Side chains at a nanobody interface with elongation factor Tu

The target is elongation factor Tu from Pseudomonas, possibly a single domain of it: MMIIALLLDGTPRNGVERGQVLAKPGTINAYSRFEAQIYLIPHEEGGRLSPIHEGWKSQFFFRTLDVTGTCELSSRVQMVEPGQHATVTVTLIAPIAMQPELRFAIREAGRTVGAGVVTRPLS

The starting binder is a nanobody, numbered sequentially along its chain: QVQLQESGGGLVQAGGSLRLSCAASGNTDSIFDMGWYRQAPGKEREFVAAIIVYDSTNYADSVKGRFTISRDNAKNTVYLQMNSLKPEDTAVYYCASEFRRYWGQGTQVTVSS

A model of the two together, with the target as the first chain:
């Protein structure tokens, strides 16, 4: 499982809040494209029945806000099954303030089907 | 390294209630998900309830309406309030974190008729 390295210590709690030691105040920038490690919740735990494929669209929930985004899988990865972890690149339809270690939920129709952590903001 | 310690298990009569606790310690800055699983003798471990980032919760169908998961972030502790207990709820209850990467040692819940 490639995600073990991304579940390392030091990830922020509950996304970004003032007073957390995530970065210097005022250094958080907005991005619409980022790399992340994600986990898809198994169906028996309330997640999806089916895998996701290249170009999957979903709602990415940051703090208080859902933003539509599209997942790119690695060229070596054809699909990600429920219960699996994966490295993906996400492109959001609107920018979100983020930095490495920011956690997010992945939602479909208001139901959480996965979760993830930003590993590298891109653009 | 995250260490998880369950507590609150015991013997209870059917219809009764118990509250389980799972306290996380060690390198806990990043615990965003915690869940409860249970394993009855001779059965596979099964999902009970989870609370993940932004307090999103989910429950197994068999416990919906009877069990409630909650979190106290200041104490790095998750609770499972179990009401209207049934003999089929008898199991060892395990907590897990980091999407089942870390596990506690379990606490026995026994529901007698």
């Amino acid at each position: 499982m490639m995600i073990i390295a991304l579940l390392l210590d030091g990830t922020p709690r509950n996304g970004v809040e003032r007073g957390q030691v995530l970065a210097k105040p005022g250094t958080i920038n907005a991005y619409s494209r980022f790399e992340a490690q994600i986990y898809l919740i198994p169906h028996e735990e309330g997640g999806r029945l089916s895998p996701i494929h290249e170009g999957w669209k979903s709602q990415f929930f940051f703090r208080t806000l859902d933003v539509t985004g599209t997942c790119e899988l690695s060229s070596r990865v054809q699909m990600v099954e429920p219960g699996q972890h994966a490295t993906v690149t996400v492109t959001l339809i609107a920018p979100i303030a983020m930095q490495p270690e920011l956690r997010f939920a992945i939602r479909e129709a208001g139901r959480t089907v996965g979760a993830g952590v930003v590993t590298r903001p891109l653009s | 390294q995250v260490q998880l310690q369950e507590s609150g298990g015991g013997l209870v009569q059917a219809g009764g209630s118990l509250r389980l606790s799972c306290a996380a310690s060690g390198n806990t800055d990043s615990i965003f998900d915690m869940g409860w699983y249970r394993q009855a003798p001779g059965k596979e471990r099964e999902f009970v309830a989870a609370i993940i980032v932004y307090d999103s919760t989910n429950y197994a169908d068999s416990v919906k309406g009877r069990f409630t998961i909650s979190r106290d972030n200041a104490k790095n502790t998750v609770y499972l309030q179990m009401n209207s207990l049934k003999p089929e709820d008898t199991a060892v209850y395990y907590c897990a974190s980091e999407f089942r990467r870390y596990w506690g040692q379990g606490t026995q819940v026994t529901v007698s008729s």

All structures and outcomes here are computed predictions, and none has been confirmed by experiment.

The first mutant combines Tyr54Asn and Ser56Gly in the binder's CDR2. Tyr54 rests against target Phe61, Phe62 and Arg63 and hydrogen-bonds to the backbone of Arg63 and Arg103, while Ser56 hydrogen-bonds to target Thr112. With both substitutions installed, the binder is predicted to be far inferior to the starting design, which remains the current lead. No reliable pose emerges. Losing a large ring and polar anchors together is probably costly, though the two effects cannot be separated.

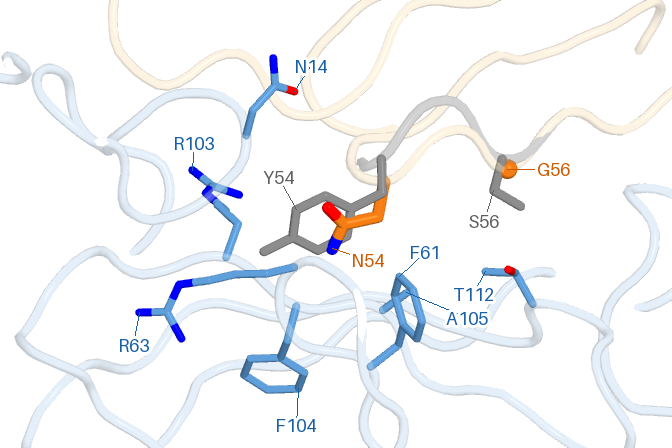
Tyr54Asn and Ser56Gly laid onto the earlier pose near target Phe61, Arg63, Arg103 and Thr112, with old side chains gray, new ones orange and target residues blue. These views use one predicted model apiece and draw its polar contacts as dashes; the text goes by what most predictions agree on, which may be fewer bonds.

The next mutant pairs Asp29Thr in CDR1 with Val53Pro in CDR2. Asp29 has no persistent contact, and Val53 lies against target Arg103 and Ala105. The mutant's predicted affinity is roughly maintained, and the current lead stays. The pose shifts, Pro53 meets Arg103 and Ala115, and Thr29 remains unengaged. Proline, also compact and nonpolar, may be a fair substitute here.

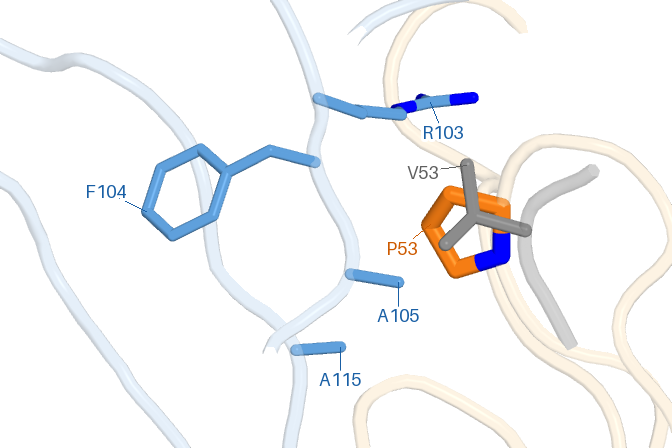
Val53Pro with target Arg103, Phe104, Ala105 and Ala115.

Phe99Val changes a CDR3 residue whose ring leans on target Tyr39 and Ala115. In terms of predicted binding, this is a large step backward from the current lead. The mutant has no dependable pose. Valine keeps the hydrophobic character but probably lacks the reach and flat face to cover this patch.

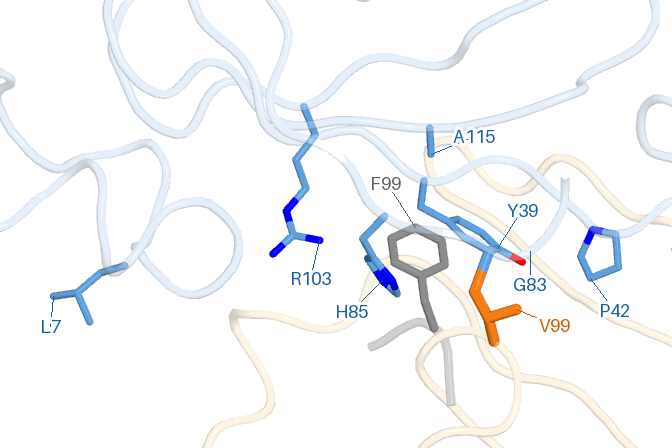
Phe99Val with target Tyr39, His85 and Ala115.

Asn27Tyr in CDR1 comes together with Phe99Arg and Arg101Trp in CDR3. Of the old residues, only Phe99 steadily touches the target, at Tyr39 and Ala115. With these substitutions, the binder's modelled hold loosens, so they are dropped. Again the placement is uncertain. Removing the ring at 99 is a plausible cause, but the other changes may contribute.

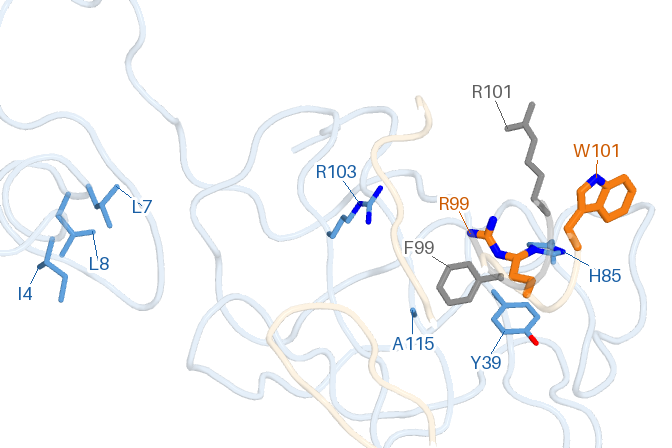
Phe99Arg and Arg101Trp with target Tyr39, His85, Arg103 and Ala115.

Now consider Thr28Ile in CDR1 with Ser56His in CDR2. Thr28 makes no lasting contact, and Ser56 has its hydrogen bond to target Thr112. Once this mutant is adopted, the binder is expected to bind more tightly, and it becomes the current lead. In a shifted pose, His56 lies against target Phe61 and Arg107 and hydrogen-bonds to Arg107 and Thr112. Ile28 stays unengaged. Histidine, offering both a ring and polar nitrogens, is the likelier contributor, although this pair alone cannot establish that.

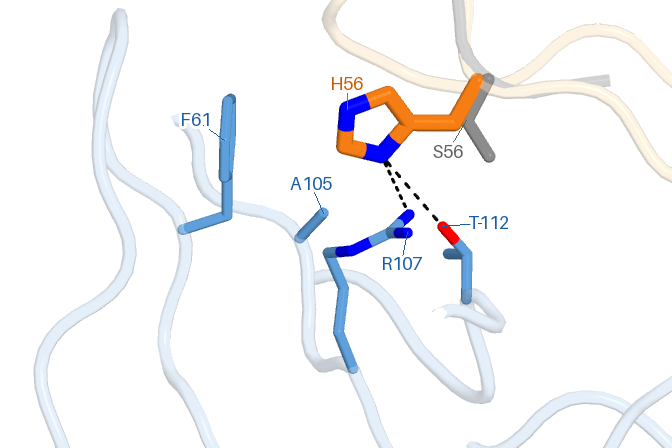
Ser56His with target Phe61, Arg107 and Thr112.

The following mutant carries Ile31Leu and Phe32Trp in CDR1 and Arg100Lys in CDR3. In the current lead, the backbone of Ile31 hydrogen-bonds to target Arg103, Phe32 contacts Arg103 and Val117, and Arg100 forms a salt bridge with Glu45. After these substitutions, the binder is predicted to bind more tightly, and all three are carried forward. Lys100 keeps the salt bridge, Trp32 touches only Arg103, and Leu31 has no steady partner. These contacts do not explain the gain.

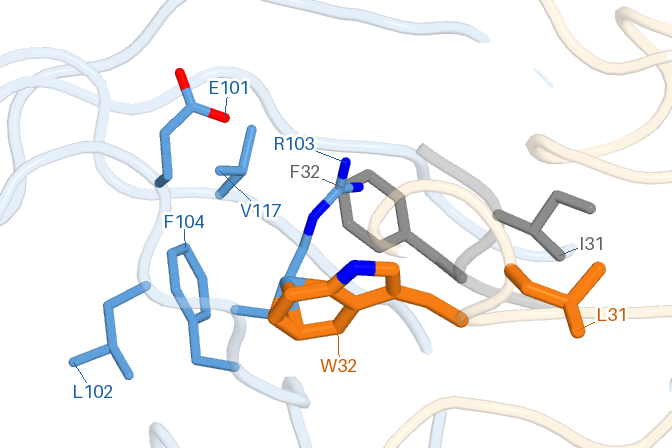
Phe32Trp and Ile31Leu with target Leu102, Arg103 and Val117.

Trp32Gln replaces the CDR1 ring that sits against target Arg103. With glutamine installed, the binder is predicted to be about equivalent, and the current lead keeps Trp32. Gln32 also rests on Arg103, which suggests that this contact does not require an aromatic side chain.

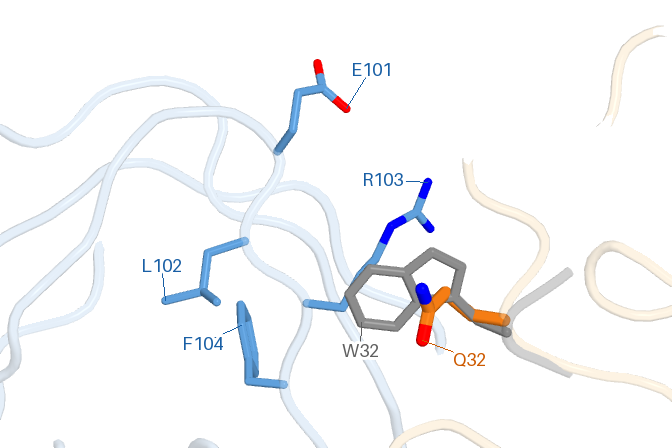
Trp32Gln with target Glu101, Leu102, Arg103 and Phe104.

Tyr54Phe removes just the hydroxyl from the CDR2 residue that touches target Phe61, Phe62 and Arg63 and bonds to the backbone of Arg63 and Arg103. The mutant's computed affinity decreases, so tyrosine stays. Phe54 contacts Phe61, Arg63 and Phe104, but the backbone hydrogen bonds vanish, as does the bond from binder His56 to target Arg107. The hydroxyl probably both anchors the ring and helps position the loop.

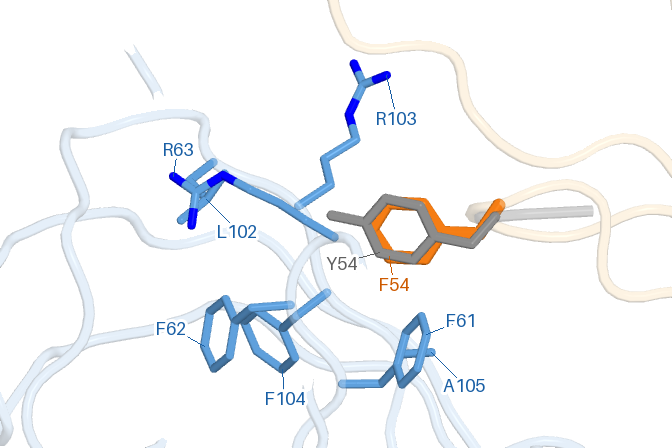
Tyr54Phe with target Phe61, Phe62, Arg63, Arg103 and Phe104.

Asn58Tyr alters a CDR2 residue that hydrogen-bonds to the backbone of target Glu45. For predicted binding, it is a step backward from the current lead. Tyr58 lies against Ile41 and Glu45 without that bond, and binder His56 again loses its bond to Arg107. Extra surface apparently does not repay the loss of well-placed polar contacts.

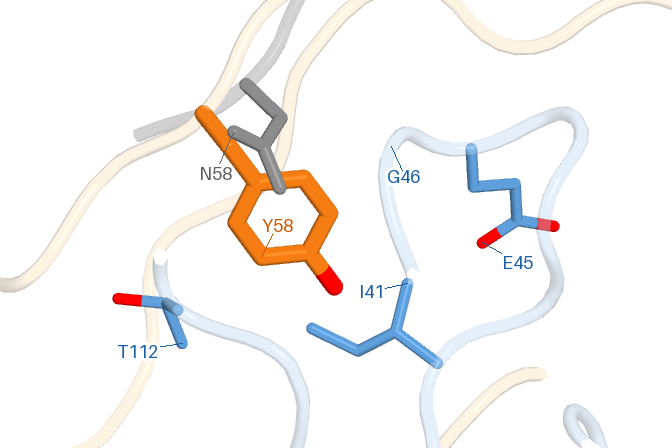
Asn58Tyr with target Ile41, Glu45, Gly46 and Thr112.

Trp32Leu returns to the CDR1 position where tryptophan touches only target Arg103. With leucine, the modelled hold on the target tightens greatly, making this mutant the current lead. Leu32 contacts Ala115 and Gly116 as well as Arg103. Elsewhere, binder Ile52 gains contact with target Thr112, Asn58 bonds to the Thr112 backbone, and Phe99 reaches Ile41. A compact, branched hydrophobe may settle against the strand better than either bulky tryptophan or polar glutamine, letting the other loops seat more closely.

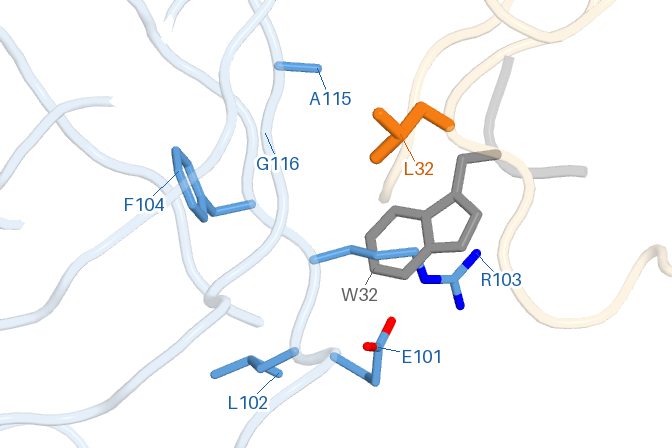
Trp32Leu with target Arg103, Ala115 and Gly116.

His56Ser restores the original CDR2 residue in place of a histidine that touches target Phe61, Arg107 and Thr112 and hydrogen-bonds to the latter two. Once serine is adopted, the binder is expected to bind more loosely, so His56 stays. Ser56 retains only the bond to Thr112. Neighboring contacts rearrange, and binder Asn58 loses its bond to the Thr112 backbone. This single substitution supports a real contribution from histidine, probably because it spans a gap that serine cannot.

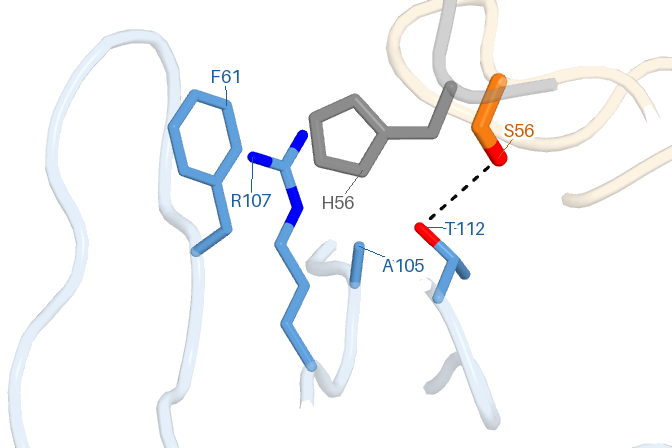
His56Ser with target Phe61, Arg107 and Thr112.

Another mutant changes every CDR, with Asp29Met, His56Asn and Phe99Ile. Asp29 only grazes target Arg103, His56 engages Phe61, Arg107 and Thr112, and Phe99 covers Tyr39, Ile41 and Ala115. After these substitutions, the binder is predicted to bind far more loosely, and none is kept. Met29 remains peripheral, Asn56 holds only Thr112, and Ile99 meets Tyr39 and His85. Binder Tyr54 also loses its bond to the Arg63 backbone. Giving up both rings could explain the drop, but their shares are unknown.

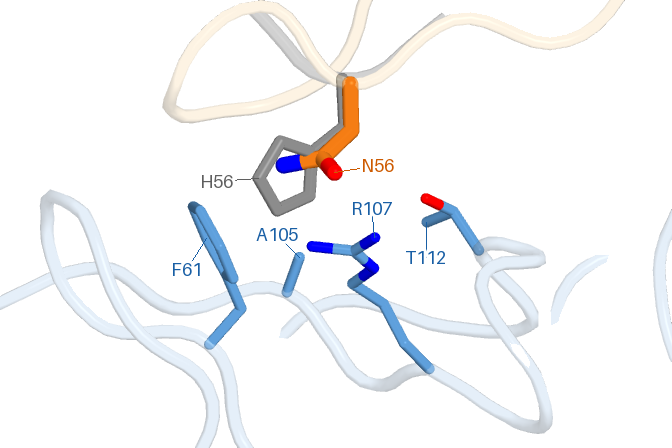
His56Asn, with the old binder laid onto the new pose, near target Phe61, Arg107 and Thr112.

Tyr54Ile replaces the CDR2 tyrosine lodged among target Phe61, Phe62, Arg63 and Arg103. With isoleucine installed, the binder is predicted to be far inferior to the current lead. Ile54 merely brushes Arg63, and binder Phe99 loses contact with Ile41. Isoleucine has neither the ring nor the hydroxyl, so hydrophobicity alone seems insufficient here.

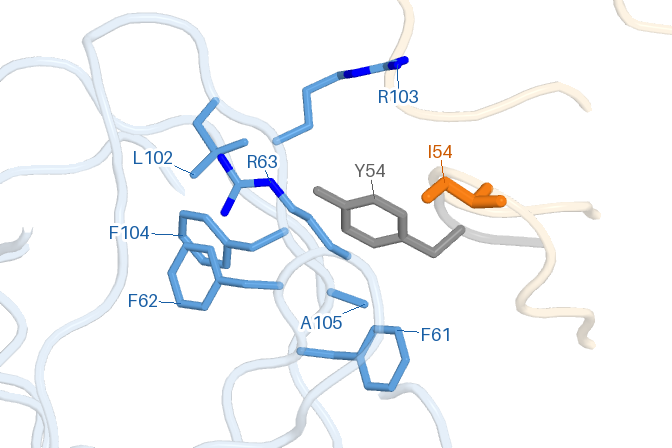
Tyr54Ile with target Phe61, Phe62, Arg63 and Arg103.

Asp29Leu, His56Ser and Lys100Arg form the next mutant. Asp29 skims target Arg103, His56 bridges Phe61, Arg107 and Thr112, and Lys100 pairs with Glu45. The mutant's predicted affinity decreases, leaving the current lead in place. Leu29 still only skims Arg103, Ser56 reaches only Thr112, and Arg100 keeps the salt bridge while adding a hydrogen bond to Tyr39. Since His56Ser is unfavorable by itself, it could account for the decline, which therefore says little against arginine at 100.

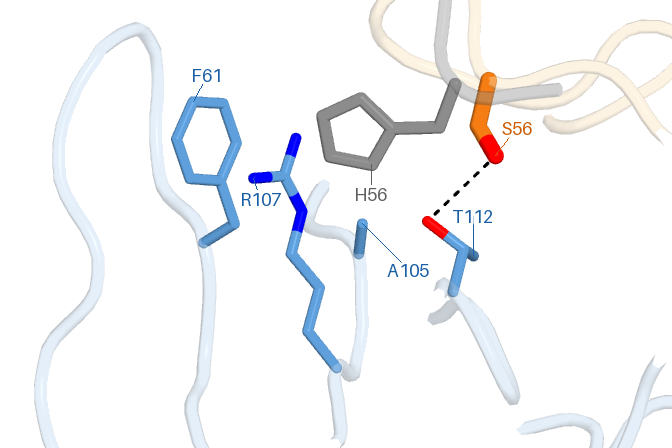
His56Ser with target Phe61, Ala105, Arg107 and Thr112.

Take next Ser30Arg, Asn58Lys and Phe99Met, one in each CDR. Ser30 lightly touches target Arg103, Asn58 bonds to the backbone of Glu45 and Thr112, and Phe99 lies on Tyr39, Ile41 and Ala115. In terms of modelled binding, the combination falls behind the current lead. Arg30 bonds to Arg103 through its own backbone. Lys58 bonds to the backbone of Gly46 and Thr112 but brings its positive charge near target Arg111. Met99 retains only Tyr39, and binder His56 loses its bond to Arg107. Repulsion and reduced packing may both contribute.

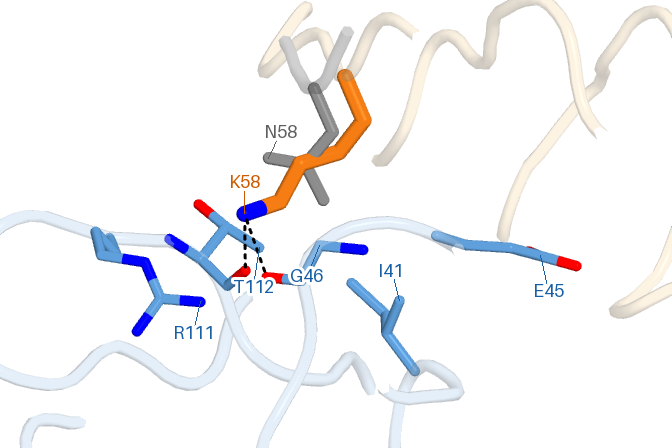
Asn58Lys with target Glu45, Gly46, Arg111 and Thr112.

Tyr54Arg puts a charged side chain in CDR2 where tyrosine contacts target Phe61, Phe62, Arg63 and Arg103. With arginine, the predicted hold loosens, and the substitution is not kept. The pose shifts, Arg54 forms a salt bridge with target Asp9, and binder Phe99 loses Ile41. A site flanked by arginines probably disfavors another positive charge, and the new ion pair does not appear to replace what tyrosine provides.

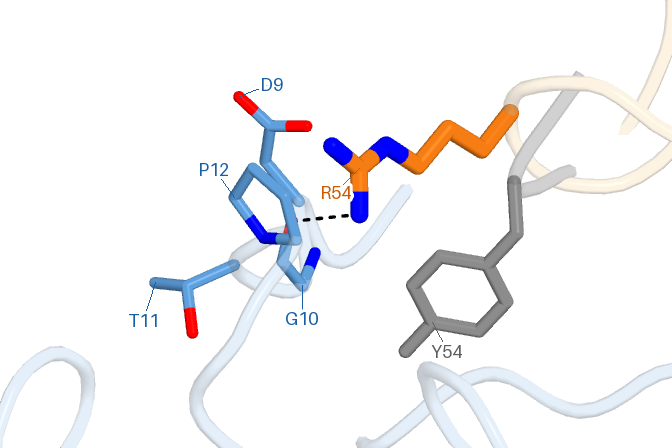
Tyr54Arg, with the old binder laid onto the new pose, near target Asp9, Gly10, Thr11 and Pro12.

The best design overall is the Trp32Leu mutant. It differs from the start by Thr28Ile, Ile31Leu, Phe32Leu, Ser56His and Arg100Lys, and it is predicted to bind far better, with a confidently modelled interface.

Its sequence is: QVQLQESGGGLVQAGGSLRLSCAASGNIDSLLDMGWYRQAPGKEREFVAAIIVYDHTNYADSVKGRFTISRDNAKNTVYLQMNSLKPEDTAVYYCASEFKRYWGQGTQVTVSS

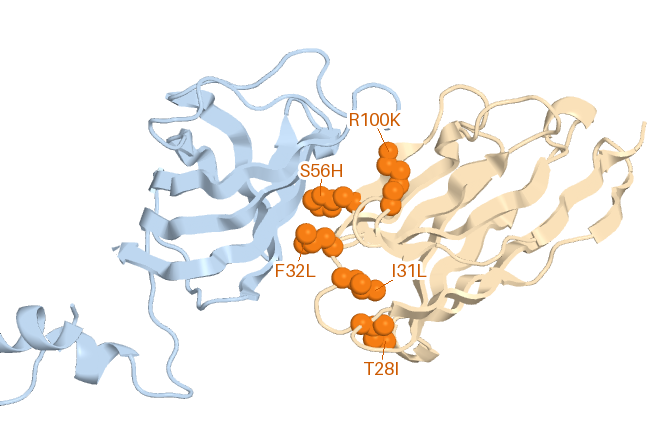
The whole final complex, with the target pale blue, the binder pale orange and the side chains that differ from the start as orange spheres.

For this target, the predictions favor tyrosine at binder position 54, with its ring against target Phe61 and Phe62 and its hydroxyl available to the backbone of Arg63 and Arg103. They favor histidine at 56 to span Phe61, Arg107 and Thr112, and the small amide of asparagine at 58 for the backbone of Glu45 and Thr112. Leucine is preferred at 32, against Arg103, Ala115 and Gly116, and phenylalanine at 99, over Tyr39, Ile41 and Ala115.

Target Glu45 is met by a positive charge at binder position 100 and by framework Tyr37 and Phe47, while binder Ile52 and Val53 supply nonpolar contact along the target's strands. The framework pair and Ile52 are never varied, so their importance is inferred from contacts alone. The predictions argue against replacing Tyr54, shrinking His56, enlarging Asn58 or removing the ring at 99, and against assuming that a bigger side chain or a new salt bridge makes a better binder.